A methionine on a helix of CheX, a chemotaxis protein from a Deltaproteobacteria bacterium, lies at the heart of this site, among other hydrophobic side chains and with acidic residues to either side. The binder is an antibody Fv, and residues are numbered sequentially along each chain. The structures and effects described here are predictions from a model, plausible but never checked by measurement.

The target sequence: MKDAISEVLETMFFMFVDFDGDCPGDHYSDCESFISLKNNKGRVDIAFKVREEFARMISANLLGLDELDVTQEDMEDTMKEFANMVGGNYKARFDVNNQWELGIPQFRNLTGTSGDPADAGLLFFCFGRSMGKVEWWNRAC

The starting Fv: VH: EVQLQESGPGLVKPSQSLSLTCTVTGYSITRRYSWNWLRQLPGNKLEWMGYITFKGETSYNPSLKRRISITRDTSKNQFFLQLNSVTTEDTATYYCARSTYGGIIGLDYWGQGTSVTVSS VL: DIQMTQTTSSLSASLGDRVTISCRASQDIIKNLNWYQQKPDGTVKLLIYYAFLLYSGVPSRFSGSGSGTDYSLTISNLDQDDIATYFCQQSLELPLTFGGGTKLEIK

At the outset, the heavy chain covers the target's Leu62 to Leu65 and forms salt bridges with Glu73, Asp74 and Asp77. The light chain lies over Thr11, Met12 and the helical stretch from Glu81 to Asn89. Each round mutates the best design so far, the baseline, and is compared with it.

We begin with heavy-chain Y101F, in CDR-H3, where the tyrosine rests against the target's Leu63 and Gly64. Introduce it and what you get is essentially no shift in predicted binding, so the baseline stays. The phenylalanine only grazes Leu62 and Leu63, while light-chain Leu53 picks up a contact with the target's Asn89. The hydroxyl appears to be dispensable here.

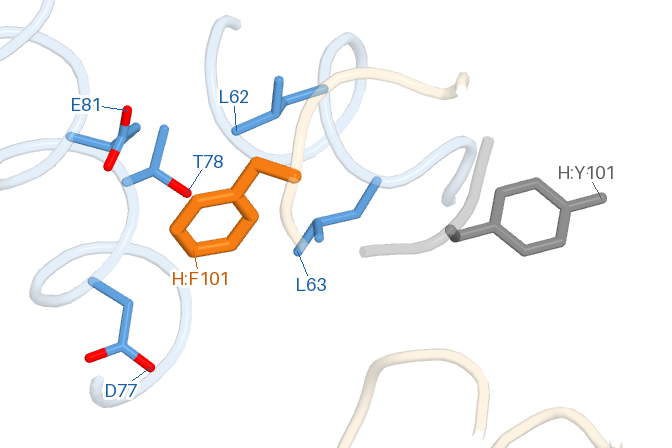
Heavy-chain Y101F near the target's Leu62, Leu63 and Glu81, with the old binder laid onto the new pose, the old side chain in gray, the new one in orange and target residues in blue. These views use one predicted model apiece and draw its polar contacts as dashes; a bond that most other predictions lack is treated as absent in the text.

Round two pairs heavy-chain Y33M with light-chain L53I. Tyr33, in CDR-H1, just brushes the target's Asp77, and Leu53, in CDR-L2, sits against its Met85. For this pair, the model expects binding to fall, and neither mutation is kept. The complex cannot be placed reliably, so there are no new contacts to read. Isoleucine branches closer to the backbone and may fit Met85 less well, but losing the tyrosine could equally be responsible.

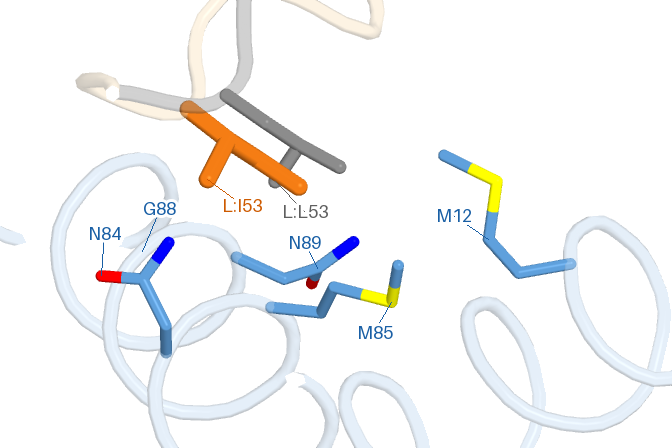
Light-chain L53I, with the target's Met12, Asn84, Met85 and Asn89.

Next the binder is changed by light-chain Y49F. This framework tyrosine hydrogen-bonds to the target's Glu81 and Asn84 and leans on Met85. What follows for predicted binding is impairment, and the tyrosine stays. The pose is uncertain, but since the mutation removes only the hydroxyl, the missing hydrogen bonds are the likely cause.

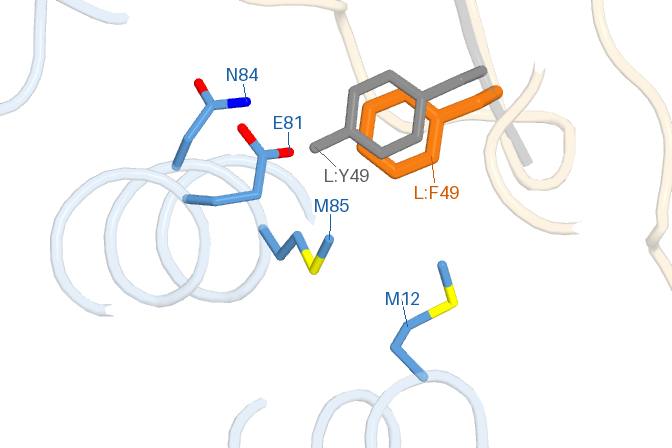
Light-chain Y49F beside the target's Met12, Glu81, Asn84 and Met85.

Round four tries heavy-chain Y101N, again at the tyrosine lying on the target's Leu63 and Gly64. The mutation compromises modelled affinity and is dropped. No dependable pose emerges. Given that phenylalanine is tolerated, I would infer that this patch needs the broad nonpolar surface of a ring, which a small amide cannot supply.

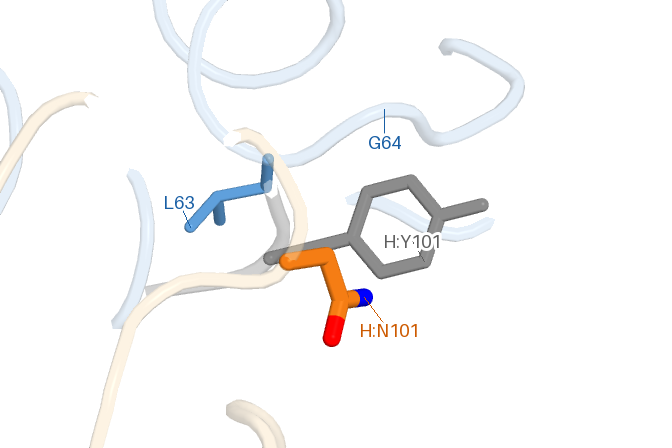
Heavy-chain Y101N next to the target's Leu63 and Gly64.

Round five combines heavy-chain G102R with light-chain Y55H. Gly102, in CDR-H3, has no persistent contact with the target, and Tyr55, in CDR-L2, only skims Asn84. The predicted outcome is a gain of affinity, and the double mutant becomes the baseline. Arg102 now lies against Phe14 in a target loop, while His55 skims Asn84 much as the tyrosine did. Arginine's long chain and flat guanidinium suit an aromatic ring, which makes this contact an attractive explanation, though neither mutation is tested alone.

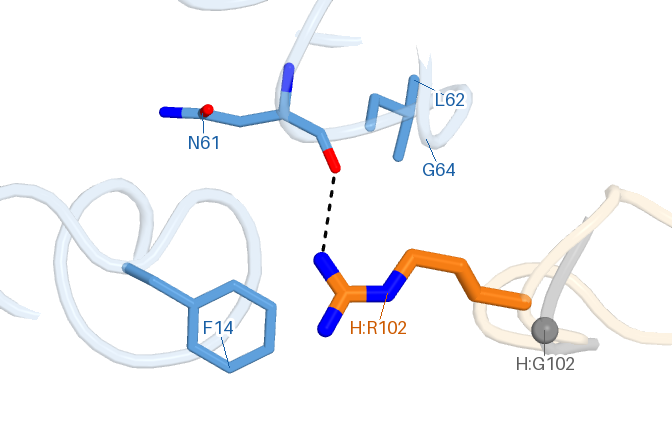
Heavy-chain G102R, with the target's Phe14, Asn61, Leu62 and Gly64.

Then comes light-chain Y49N. In the new baseline, Tyr49 contacts both Met12 and Met85 of the target and hydrogen-bonds to Glu81. Put asparagine there and you get a steep decline in predicted binding, so the baseline is unchanged. The model finds no trustworthy pose. Asparagine can form hydrogen bonds, but it is probably too short to reach the glutamate, and it offers the methionines no ring to pack against.

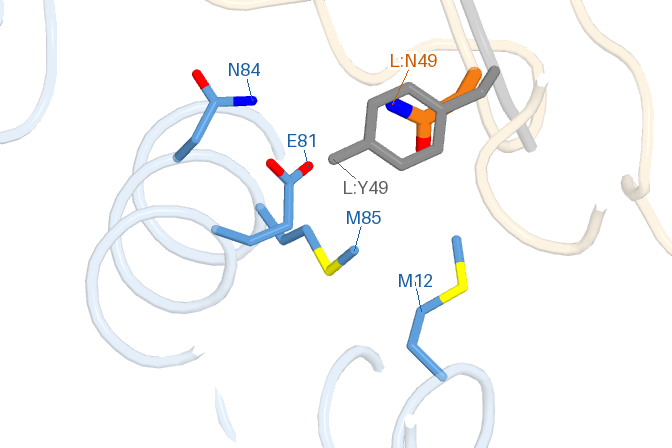
Light-chain Y49N among the target's Met12, Glu81, Asn84 and Met85.

Round seven joins heavy-chain I104Y to light-chain Y49I. Ile104, in CDR-H3, touches the target's Met12, and Tyr49 has the contacts just described. The model expects binding to fall sharply, and both mutations are discarded. With the pose unresolved and two changes at once, we cannot judge Tyr104 separately. The result does fit the other substitutions at light-chain 49, since none of them can hold a hydroxyl out toward Glu81 from the end of a ring.

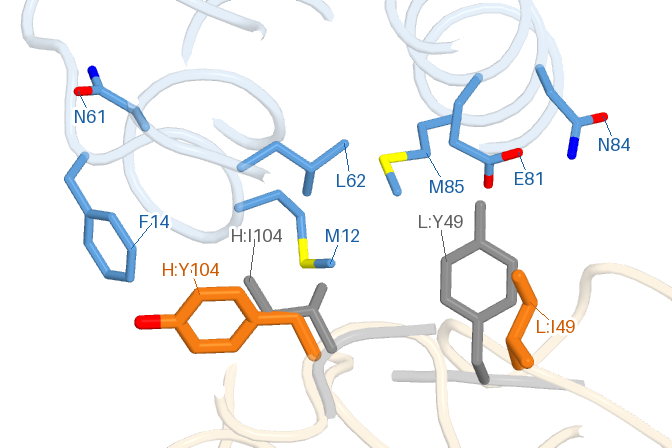
Light-chain Y49I and heavy-chain I104Y, with the target's Met12, Phe14, Leu62, Glu81 and Met85.

The neighbouring position is changed by light-chain Y50I, replacing a CDR-L2 tyrosine that covers the target's Thr11 and Met12. Predicted binding is impaired, and Tyr50 is retained. Again the model cannot settle on a pose. Hydrophobicity alone seems insufficient, perhaps because a compact, branched side chain cannot span the surface that the flat ring does.

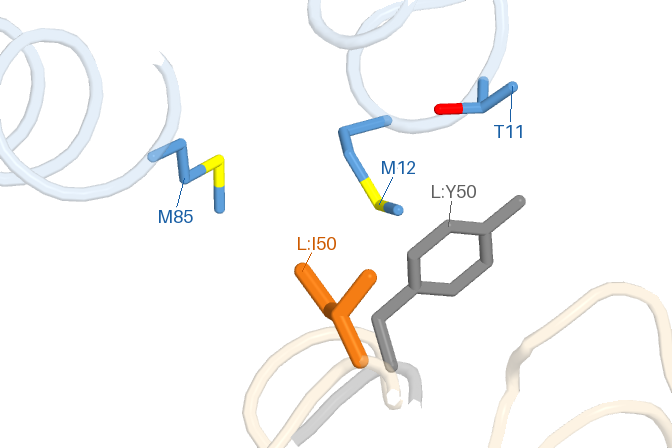
Light-chain Y50I beside the target's Thr11, Met12 and Met85.

Round nine is heavy-chain I104K, at the isoleucine touching the target's Met12. This mutation greatly boosts modelled affinity and is carried into the baseline. The lysine hydrogen-bonds to the backbone of Thr11 and lies along Phe14. That plausibly uses both parts of the side chain, with the methylenes against the ring and the amino group reaching a carbonyl, something isoleucine cannot do.

The pose also shifts, so the gain may not be purely local. Heavy-chain Lys55 acquires a hydrogen bond to the backbone of the target's Gly64, and light-chain Ile30 comes to rest on Glu7 and Thr11. In exchange, heavy-chain Arg31 gives up its bonds to Thr71 and Asp74, and heavy-chain Arg32 its hydrogen bond to the Asp69 backbone.

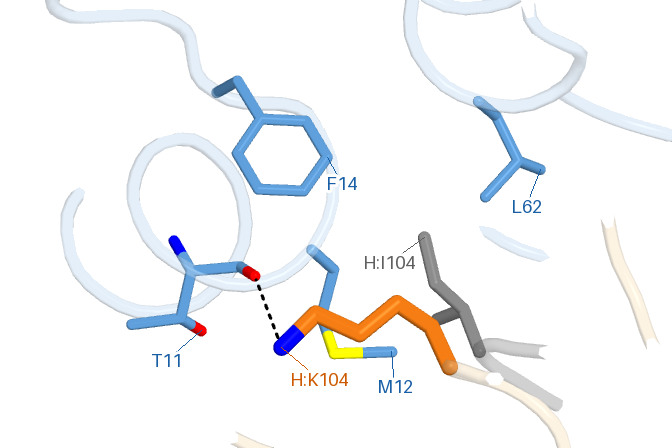
Heavy-chain I104K, with the target's Thr11, Met12, Phe14 and Leu62.

Round ten brings light-chain I30R/N32V, both in CDR-L1. Ile30 sits on the target's Glu7 and Thr11, while Asn32 makes only glancing contact with Thr11 and Met12. The prediction is a gain of affinity, and the pair joins the baseline. Arg30 forms salt bridges with Glu7 and Glu10 while keeping the Thr11 contact, and Val32 settles onto Thr11 and Met12. Each looks well matched, a cation facing the helix's acids and a small hydrophobe facing its methionine, but their shares of the gain cannot be separated.

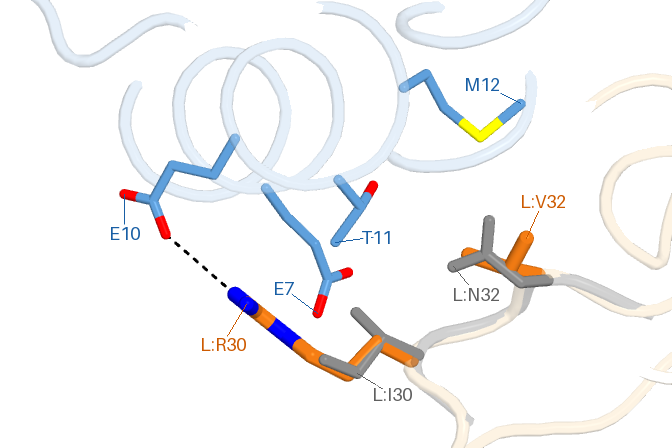
Light-chain I30R/N32V against the target's Glu7, Glu10, Thr11 and Met12.

Now take heavy-chain R31P with light-chain V32D. By this point Arg31, in CDR-H1, scarcely reaches the target's Glu73, and Val32 is seated on Thr11 and Met12. What you get is a large decline in predicted binding, and the baseline stands. Pro31 grazes Leu65, Asp32 holds no lasting contact, and light-chain Arg30 loses both salt bridges and its contact with Thr11. Gains elsewhere, including heavy-chain Arg32's restored bond to the target's Asp69 backbone, do not compensate. I suspect that a carboxylate is unwelcome against a methionine and near two glutamates, although the proline may contribute by constraining its own loop.

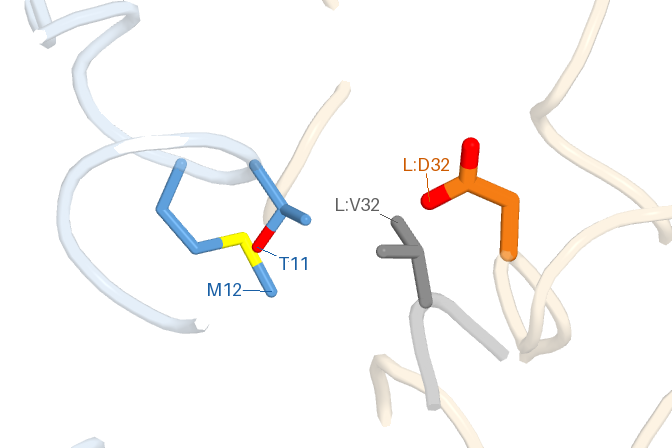
Light-chain V32D near the target's Thr11 and Met12.

Round twelve is heavy-chain I105L, at a CDR-H3 isoleucine that touches the target's Leu62 and Met85. Here the model expects binding to hold about level, and the baseline keeps its isoleucine. Leucine retains the Met85 contact but not the one with Leu62. The position seems to accept either shape of medium-sized aliphatic side chain.

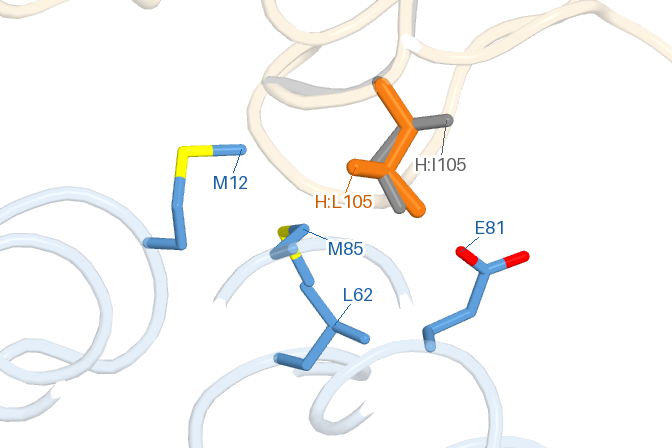
Heavy-chain I105L, with the target's Met12, Leu62, Glu81 and Met85.

The binder is next changed by light-chain L53F, where the leucine rests on the target's Asn84 and Met85. What follows is weaker predicted binding, so the mutation is left behind. Phenylalanine keeps both contacts and adds the target's Leu102, so the contacts do not explain the loss. Touching more of the target is no guarantee of a better fit.

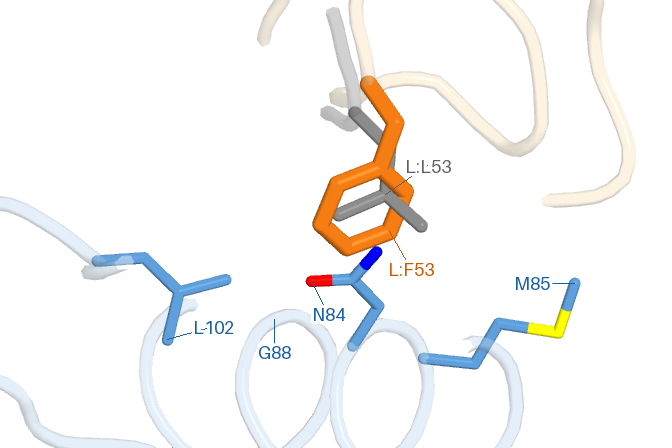
Light-chain L53F beside the target's Asn84, Met85, Gly88 and Leu102.

Round fourteen tests heavy-chain F54T, replacing a CDR-H2 ring that lies over the target's Gly64 and Leu65. The mutation largely spares modelled affinity, and the baseline remains as it is. Threonine still touches Leu65. Heavy-chain Lys55 loses its bond to Gly64 and light-chain Lys31 its contact with Asn89, but heavy-chain Arg31 forms salt bridges with Glu73 and Asp74, and heavy-chain Arg32 meets Leu63. These exchanges may roughly cancel.

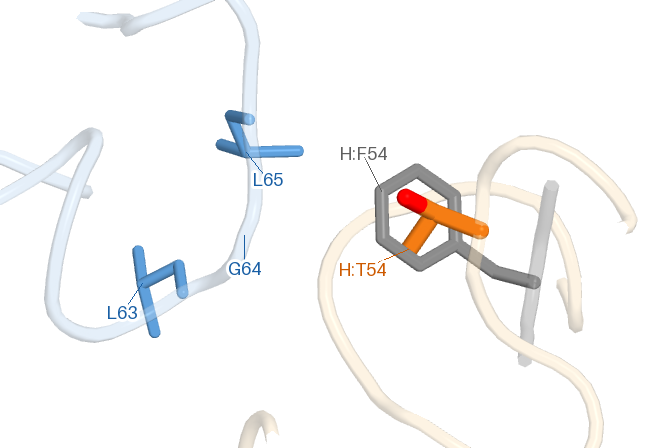
Heavy-chain F54T over the target's Leu63, Gly64 and Leu65.

The best design is therefore the one from round ten, carrying heavy-chain G102R/I104K and light-chain I30R/N32V/Y55H. Its interface is modelled with confidence, and it is predicted to bind far better than the starting Fv.

Its sequence: VH: EVQLQESGPGLVKPSQSLSLTCTVTGYSITRRYSWNWLRQLPGNKLEWMGYITFKGETSYNPSLKRRISITRDTSKNQFFLQLNSVTTEDTATYYCARSTYRGKIGLDYWGQGTSVTVSS VL: DIQMTQTTSSLSASLGDRVTISCRASQDIRKVLNWYQQKPDGTVKLLIYYAFLLHSGVPSRFSGSGSGTDYSLTISNLDQDDIATYFCQQSLELPLTFGGGTKLEIK

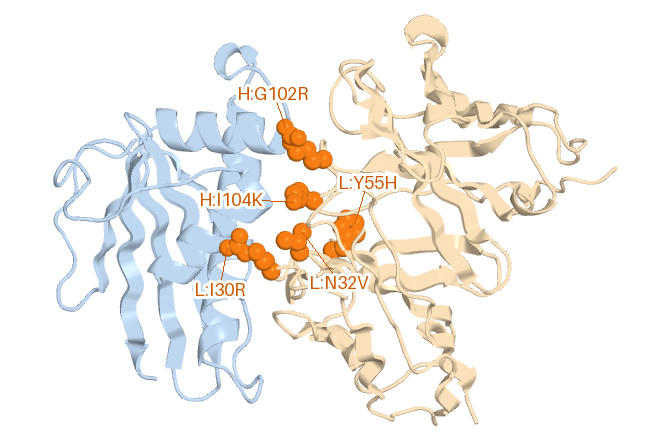
The final complex, with the target in pale blue, the binder in pale orange and the side chains that differ from the start as orange spheres.

For this target, the predictions favor a nonpolar and aromatic centre over Met12 and Met85, bordered by long, positively charged side chains. In the centre they favor tyrosine at light-chain 49, bonding to the target's Glu81, and at light-chain 50, which in the final model covers Val8, Met12 and Met85 and hydrogen-bonds to Asn89. Light-chain Val32 and Leu53, and isoleucine or leucine at heavy-chain 105, fill in around them. A ring at heavy-chain 101 suits the target's Leu63, whereas heavy-chain 54 can do without one.

Around that centre, the clearest preference is for lysine at heavy-chain 104, reaching the target's Thr11 backbone and Phe14. Arginines at heavy-chain 102, against Phe14, and at light-chain 30, facing Glu7 and Glu10, are also favored, though each arrived with a second mutation. Heavy-chain Arg32 keeps its salt bridge to the target's Asp74. The predictions argue against replacing light-chain Tyr49 or Tyr50, putting a small polar residue at heavy-chain 101, enlarging light-chain 53 to phenylalanine and, less certainly, placing an acid at light-chain 32.